# Reshaping a nanobody against a DUF2007 domain-containing protein

The target, a DUF2007 domain-containing protein from the Terrabacteria group: MSDDIVFLMSAPNEPMARFWEQVLSDEGIPALVRPGGPGAGGWGSVATFAHDLFVRQSDLERAREIVADDDDQDVADP

The starting nanobody: QVQLVESGGGLVQAGGSLRLSCAASRRDFSIYVMAWFRQAPGKEREFVAKIKWNDGGTTYGDSVKGRFTISRDNAEYLVYLQMDSLKPEDTAVYYCAADVIYMRDDELEADYYWGQGTQVTVSS

Predicted complex (target, then binder):
């Protein structure tokens, strides 16, 4: 039985999605970037800005902590 | 391998309705998007509708908007196309397609899969 692959987050553009993909890869978490929003699947639209990231279910909670830590770093108690 | 199987095509009078179904043959992958396309003889394949699997978000081609409805059954790995107010110009082979994600060689990958098609014929 395979580990399920699940949605992690939507990034506002491809460079941000690739940034998070690299951050997760550096932590040993495989991730996949796909066109998101109205451009999901690349069908029915030629333009897409948002990109979705996917990870294994077994990595989901750890991946969420990694991306939340970077987002929360500016708001954490100094 | 993922195999997609369409059903529900046939002959219908203009103004009538048909419901197409598409079933995925395997469950060891994650669906990201499922879609319907159509191709009339001598024409290029035309986008009809798509649905994001996780949130149900839909997009429709301009020629079918308001008349066709795409839907899904997540548990059974099924996607449907309800076609209402059918016109002779809707006559085509309708194809199901899927954008799926899976693990290969310790990496996540995506692929597109296509069904073999089901004929829809709308008579005047």
């Amino acid at each position: 039985m395979s580990d399920d692959i699940v949605f992690l987050m939507s990034a506002p553009n491809e460079p941000m999605a690739r940034f998070w993909e690299q951050v997760l890869s550096d932590e040993g978490i495989p991730a996949l970037v796909r066109p998101g929003g109205p451009g999901a699947g690349g069908w029915g639209s030629v333009a897409t800005f948002a990109h979705d990231l996917f990870v294994r279910q077994s990595d989901l909670e750890r991946a969420r902590e990694i991306v939340a830590d970077d987002d929360d770093q500016d708001v954490a108690d100094p | 391998q993922v195999q997609l199987v369409e059903s529900g095509g046939g002959l219908v009078q203009a103004g009538g309705s048909l419901r197409l179904s598409c079933a995925a043959s395997r469950r060891d992958f994650s669906i990201y998007v499922m879609a319907w396309f159509r191709q009339a003889p001598g024409k290029e394949r035309e986008f009809v509708a798509k649905i994001k699997w996780n949130d149900g978000g839909t997009t429709y081609g301009d020629s079918v908007k308001g008349r066709f409805t795409i839907s899904r059954d997540n548990a059974e790995y099924l996607v449907y196309l309800q076609m209402d107010s059918l016109k002779p110009e809707d006559t085509a082979v309708y194809y199901c397609a899927a954008d799926v994600i899976y693990m290969r060689d310790d990496e996540l990958e995506a692929d597109y899969y296509w069904g073999q098609g089901t004929q829809v014929t709308v008579s005047s």

The target site combines a strand surface with a glycine-rich loop bearing Trp43. On the strands, hydrophobic Ile5, Leu32 and Phe54 lie near charged Arg34, Asp52 and Arg56. The nanobody meets the site with its three binding loops (CDR1 to CDR3) and part of its framework. Numbering is sequential along each chain, without an antibody scheme.

All structures and effects on binding are a prediction model's informed guesses, not measurements. Each candidate is made from the best design so far and compared with it, and its replacements are kept only if it does better.

## What does p.Ile101Leu do?

It is predicted to be helpful and is kept. This CDR3 side chain still rests on target Ile5, Leu32 and Phe54, and now reaches Arg34, although binder Asp99 loses contact with target Trp43. Leucine branches farther from the backbone than isoleucine, which may suit this hydrophobic patch.

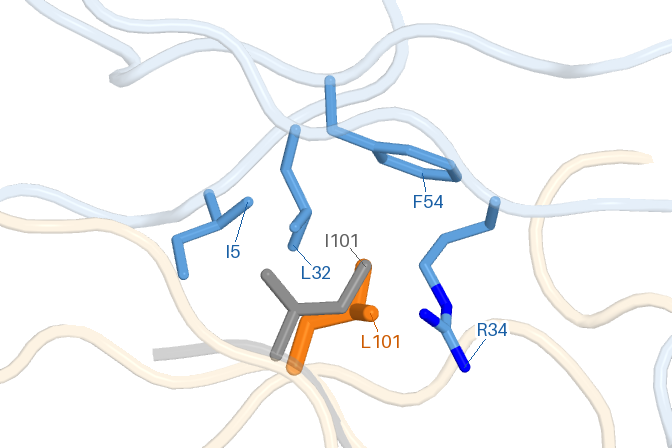
p.Ile101Leu near target Ile5, Leu32, Arg34 and Phe54, with the old side chain gray, the new one orange and target residues blue. These views use one predicted model apiece and draw its polar contacts as dashes; only those that persist from model to model count as bonds in the text.

## How does p.Leu101Tyr/p.Glu109Tyr fare?

The pair is predicted to be very harmful, leaving no reliable placement on the target. Binder Leu101 sits in the hydrophobic patch, whereas Glu109 only grazes target Leu32. Tyrosine may be too bulky at 101, but the two effects cannot be separated.

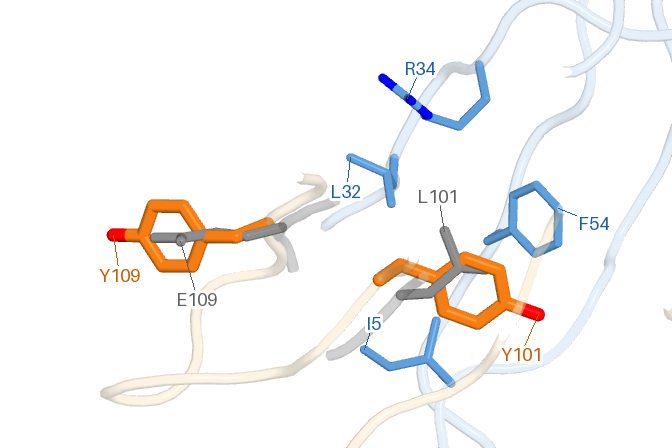
p.Leu101Tyr/p.Glu109Tyr near target Ile5, Leu32, Arg34 and Phe54.

## What follows from p.Tyr112Ile?

The prediction is that it is harmful. In CDR3, Tyr112 lies against target Gly42 and Trp43 and hydrogen-bonds to Arg34 and the Gly42 backbone. Isoleucine cannot make those bonds and only brushes Trp43. In this setting, a new contact between binder Tyr32 and target Pro35 apparently does not compensate.

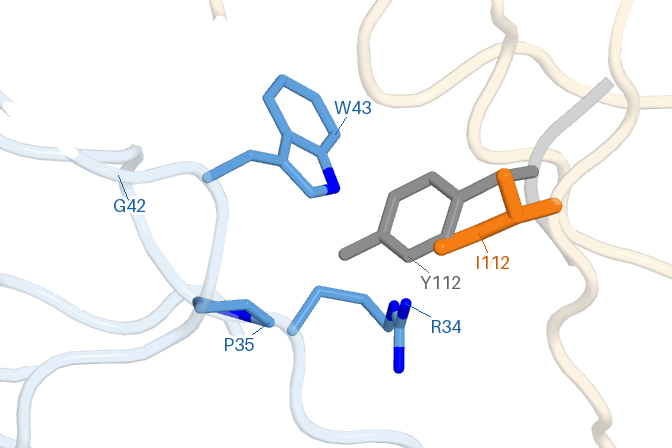
p.Tyr112Ile near target Arg34, Pro35, Gly42 and Trp43.

## What about p.Tyr32Ser/p.Met103Glu/p.Asp106Gly?

Together they are predicted to be helpful, and all three are carried forward. In CDR3, Glu103 turns methionine's simple contact with target Arg56 into a salt bridge, while Gly106 stays at the margin near target Pro30. In CDR1, Ser32 keeps touching target Phe54 but gives up tyrosine's contact with Arg34 and hydrogen bond to Asp52.

Elsewhere, binder Asp99 regains target Trp43 and binder Tyr112 bonds to that residue's backbone, while Leu101 leaves target Arg34. The charge pairing is a plausible benefit, but no single replacement can take the credit.

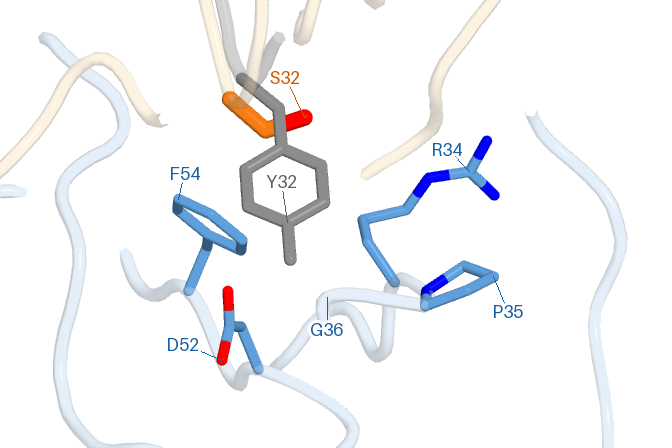
p.Tyr32Ser near target Arg34, Pro35, Asp52 and Phe54.

## Where does p.Ser32Tyr/p.Leu101Ile lead?

This double reversion is predicted to be strongly harmful. Tyr32 adds contacts with target Arg34 and Ala40 and hydrogen bonds to Asp52 and the Pro35 backbone, while Ile101 keeps leucine's partners. However, binder Lys50 and Tyr112 lose bonds to the target loop's backbone, and binder Asn54 leaves target Phe7. Local gains may come at the expense of the wider fit.

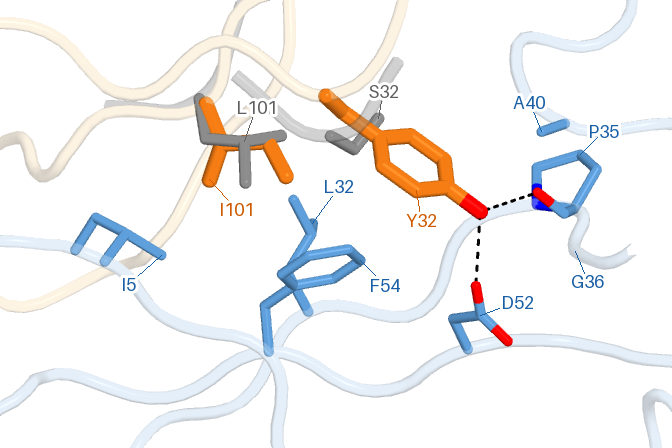
p.Ser32Tyr/p.Leu101Ile near target Ile5, Leu32, Pro35, Asp52 and Phe54.

## And p.Ser32Tyr/p.Leu101Ile/p.Glu103Met?

Again the candidate is predicted to be very harmful. Positions 32 and 101 behave as before, and Met103 touches target Arg56 without a salt bridge. Binder Val33 and Phe47 gain contacts on the target loop, but the same backbone bonds disappear. Since the previous candidate suffers with Glu103 intact, the lost bridge is unlikely to be the whole explanation.

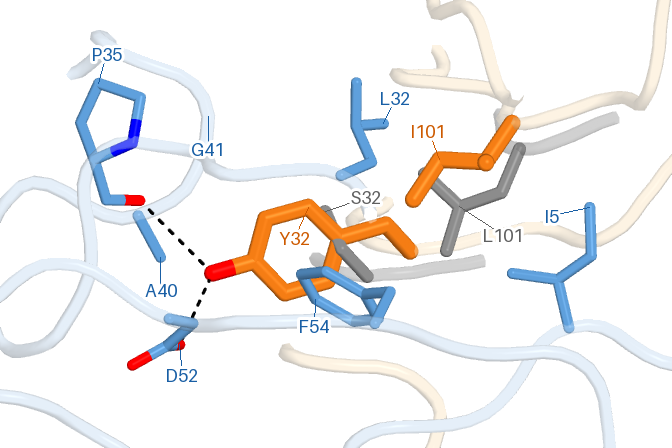
p.Ser32Tyr/p.Leu101Ile near target Ile5, Leu32, Pro35, Ala40 and Phe54.

## What happens with p.Asp99Phe/p.Leu101Phe?

These CDR3 replacements are predicted to be severely harmful, and no trustworthy complex emerges. Binder Asp99 forms a salt bridge with target Arg34 and touches Trp43. Phenylalanine removes that charge, and a second ring at 101 may crowd the hydrophobic patch.

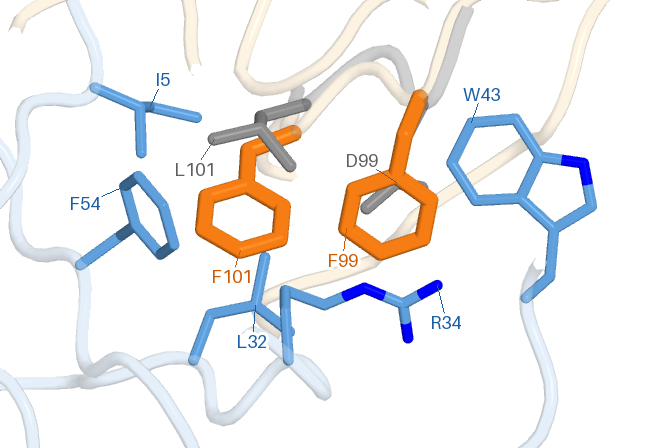
p.Asp99Phe/p.Leu101Phe laid onto the earlier design's pose, near target Ile5, Leu32, Arg34, Trp43 and Phe54.

## How does p.Ser32Trp/p.Ala110Asp compare?

It is predicted to be harmful. Trp32 spreads beyond target Phe54 to Arg34, Pro35 and Gly41. In CDR3, Asp110 adds a salt bridge to alanine's contact with target Arg34, but binder Asp99 loses its own, so the arginine seems merely to swap partners. Binder Lys50 also loses its bond to target Gly37, and binder Asn54 its contact with target Phe7.

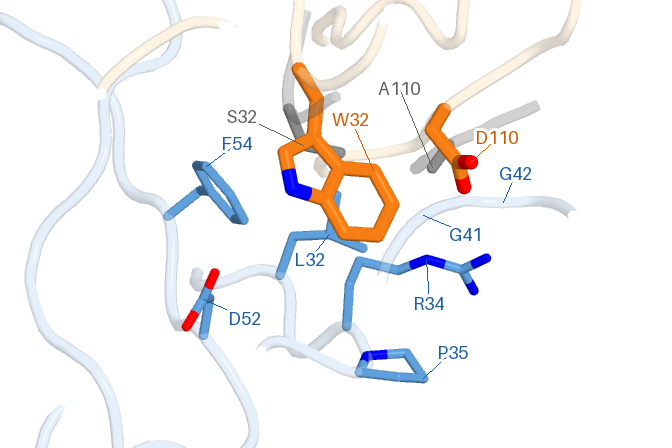
p.Ser32Trp/p.Ala110Asp near target Arg34, Pro35, Gly41 and Phe54.

## What comes of p.Asn54Gln/p.Thr59Ser/p.Asp99Gly?

The set is predicted to be highly harmful, with the binder's position left uncertain. The conservative CDR2 replacements alter binder Asn54, beside target Phe7, and Thr59, beside target Pro38. Gly99 removes the side chain that pairs with target Arg34, making it the likeliest cause, though it is not tested alone.

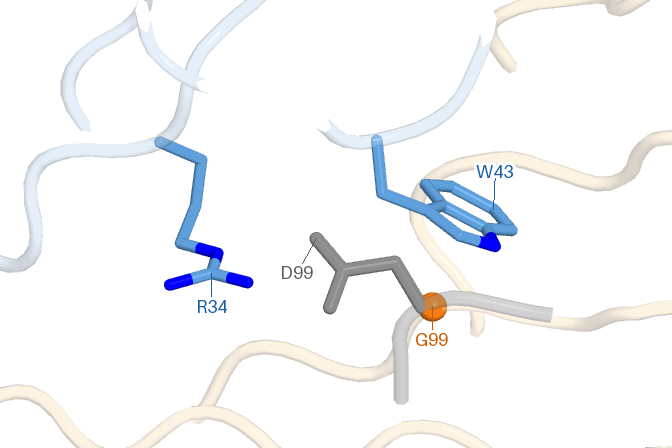
p.Asp99Gly laid onto the earlier design's pose, near target Arg34 and Trp43.

## What is the effect of p.Val33Ala/p.Tyr112Ile?

This pair is predicted to be helpful, and both replacements join the best design so far. Ala33 in CDR1 and Ile112 each keep contact with target Trp43, although tyrosine's hydrogen bonds to Arg34 and the Trp43 backbone go. Smaller neighbors may seat the tryptophan better, but the contacts do not establish this. Ile112 is unfavorable alone in an earlier design, so its effect appears to depend on its surroundings.

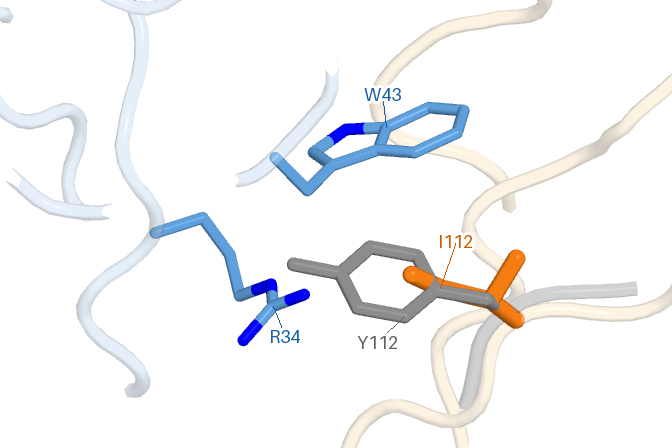
p.Tyr112Ile near target Arg34 and Trp43.

## How does p.Met34Arg/p.Leu108Arg turn out?

It is predicted to be very harmful and yields no dependable binding arrangement. In CDR3, Leu108 covers target Ile5, Pro30, Ala31, Leu32 and Val55, a nonpolar surface ill suited to a charge. Binder Met34 in CDR1 hardly reaches target Trp43, and arginine there might instead disturb the nanobody's core.

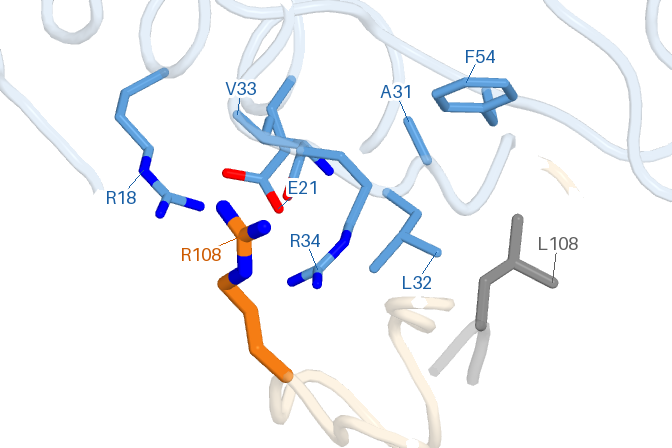
p.Leu108Arg laid onto the earlier design's pose, near target Ala31, Leu32, Arg34 and Phe54.

## What does p.Ser32Asp/p.Glu103Leu/p.Leu108Ala bring?

A strongly harmful effect is predicted, with no convincing docked structure. Asp32 puts a charge where serine touches target Phe54, Leu103 cannot form the salt bridge to target Arg56, and Ala108 shrinks a broad hydrophobic contact. Any of these could contribute.

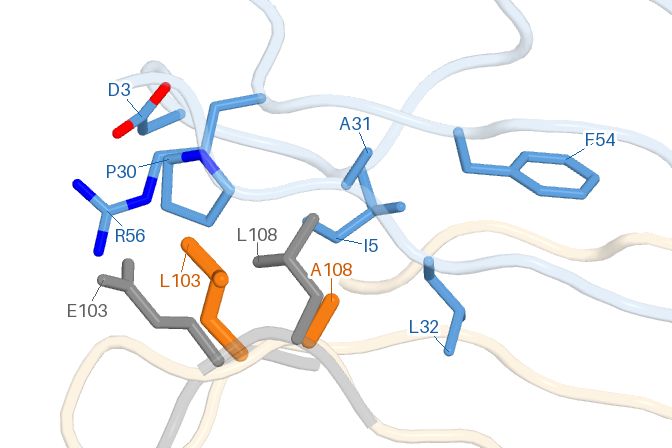
p.Glu103Leu/p.Leu108Ala near target Ile5, Pro30, Leu32 and Arg56.

## What about p.Ser30Thr/p.Asn54Thr/p.Ile112Pro?

The combination is predicted to be very harmful. In CDR1, Thr30 preserves serine's contact and backbone hydrogen bond with target Ile5. Binder Thr54 adds target Phe54 to its Phe7 contact, and Leu101 gains target Arg34. But Pro112 scarcely meets target Trp43, while binder Phe47 loses target Gly41 and Lys50 its bond to target Gly42. A looser hold on this loop may be the cause.

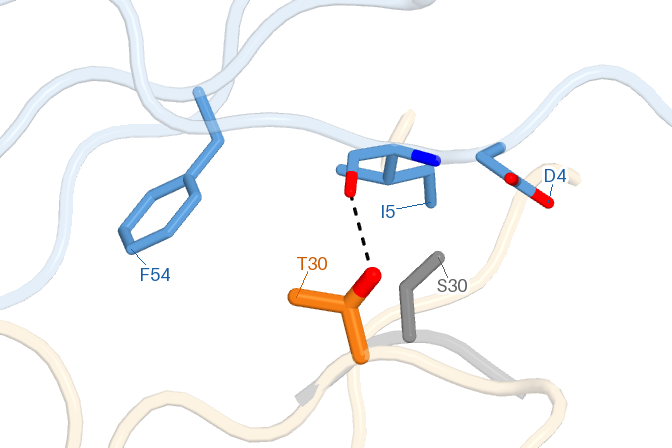
p.Ser30Thr near target Asp4, Ile5 and Phe54.

## Where does p.Ala97Val/p.Asp99Pro/p.Glu103Asp leave the design?

These CDR3 replacements are predicted to be severely harmful, and the complex cannot be modelled with confidence. Val97 adds bulk where alanine meets target Trp43. Pro99 removes the partner of target Arg34 and constrains the backbone, while Asp103 has less reach toward target Arg56. Their shares of the harm are unknown.

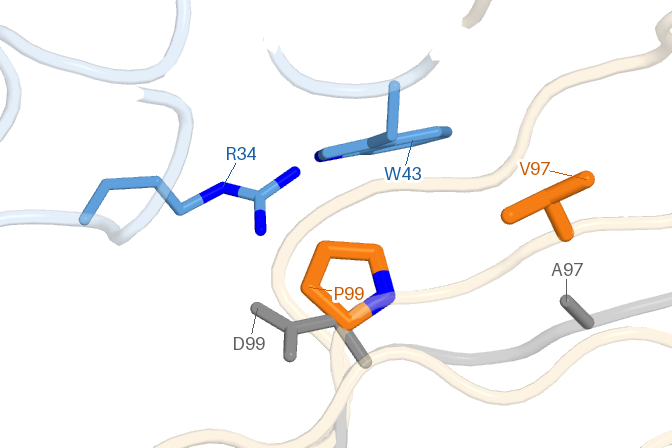
p.Ala97Val/p.Asp99Pro near target Arg34 and Trp43.

## What does p.Asp99Trp do on its own?

It is predicted to be highly harmful. Trp99 still touches target Trp43, but the salt bridge to Arg34 is gone. Binder Ala33, Phe47 and Lys50 also lose contacts with the target loop. Every candidate that replaces Asp99 fares badly, which suggests that this position needs a small, acidic side chain.

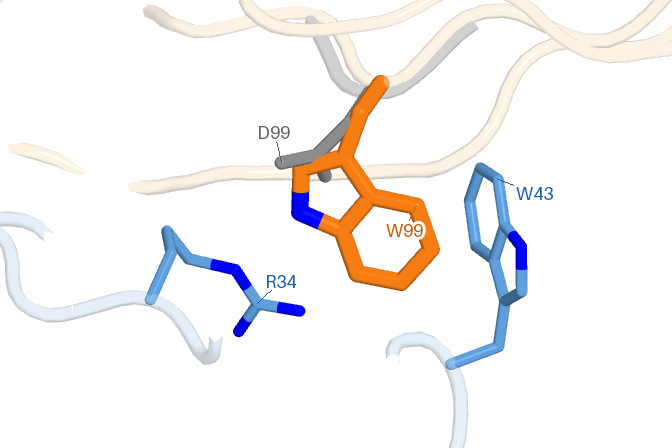
p.Asp99Trp near target Arg34 and Trp43.

## How does p.Leu101Ile/p.Gly106Gln/p.Ala110Leu perform?

This CDR3 trio is predicted to be very harmful, with no credible pose remaining. Ile101 undoes a favorable replacement, Gln106 sacrifices glycine's flexibility near target Pro30, and Leu110 adds bulk beside target Arg34. Earlier designs do dock with Ile101, so the other replacements probably contribute.

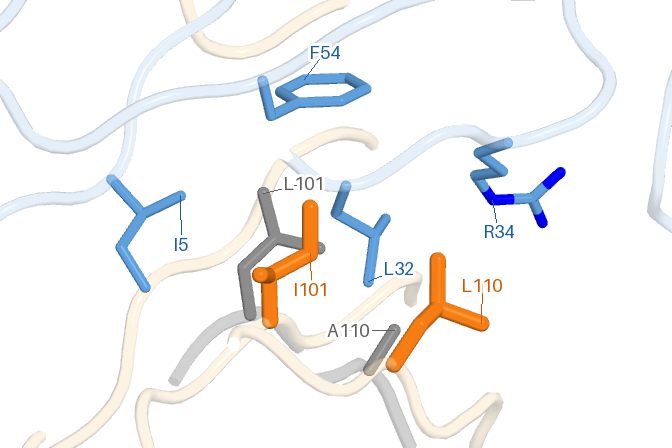
p.Leu101Ile/p.Ala110Leu near target Ile5, Leu32, Arg34 and Phe54.

## What happens with p.Leu108Tyr?

The replacement is predicted to be strongly harmful. Tyrosine keeps target Ile5, Pro30, Ala31 and Leu32, trading Val55 for Arg56. That small shift does not explain so large an effect, though a flat ring may fit less snugly than leucine.

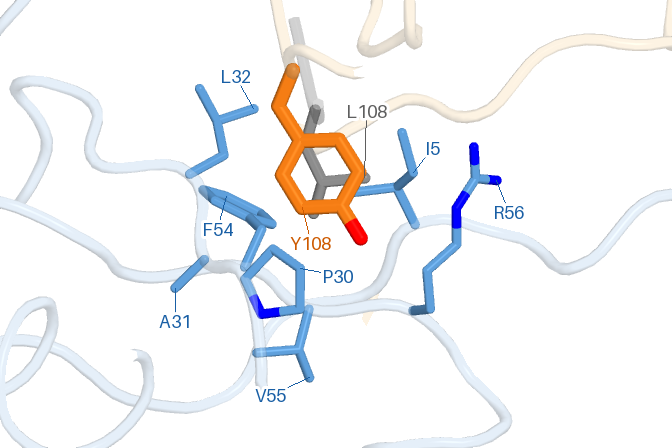
p.Leu108Tyr near target Ile5, Pro30, Leu32, Val55 and Arg56.

## Which design comes out best?

The best carries p.Tyr32Ser/p.Val33Ala/p.Ile101Leu/p.Met103Glu/p.Asp106Gly/p.Tyr112Ile. It is predicted to be far better than the starting nanobody, although confidence in its interface is only moderate.

Its sequence: QVQLVESGGGLVQAGGSLRLSCAASRRDFSISAMAWFRQAPGKEREFVAKIKWNDGGTTYGDSVKGRFTISRDNAEYLVYLQMDSLKPEDTAVYYCAADVLYERDGELEADIYWGQGTQVTVSS

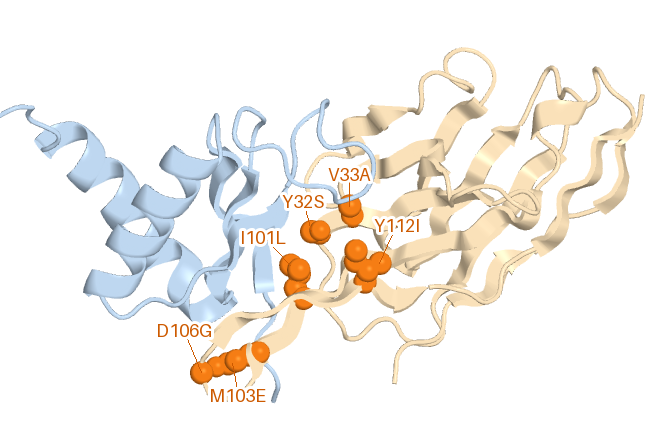
The whole final complex, with the target pale blue, the binder pale orange and side chains that differ from the start as orange spheres.

## What does this target want from a binder?

The predictions favor leucines at binder positions 101 and 108, covering the hydrophobic surface around target Ile5 and Leu32. They favor acidic partners for the target's arginines: Asp99 for Arg34 and, less certainly, Glu103 for Arg56.

Target Trp43 is cradled by binder Ala33, Ala35, Phe37, Ala97, Asp99 and Ile112, with Ile112 favored only in combination. A small serine at binder position 32 appears sufficient against target Phe54. Binder Ser30 and Lys50 hydrogen-bond to the target backbone, and binder Lys52 pairs with target Asp52, though their importance is not tested separately.

The predictions argue most clearly against replacing Asp99 or putting tyrosine at 108. Combined replacements also caution against aromatic rings at 32 or 101, arginine or alanine at 108, and proline in CDR3. Extra contacts at one position are no reason to accept a poorer fit across the rest of the site.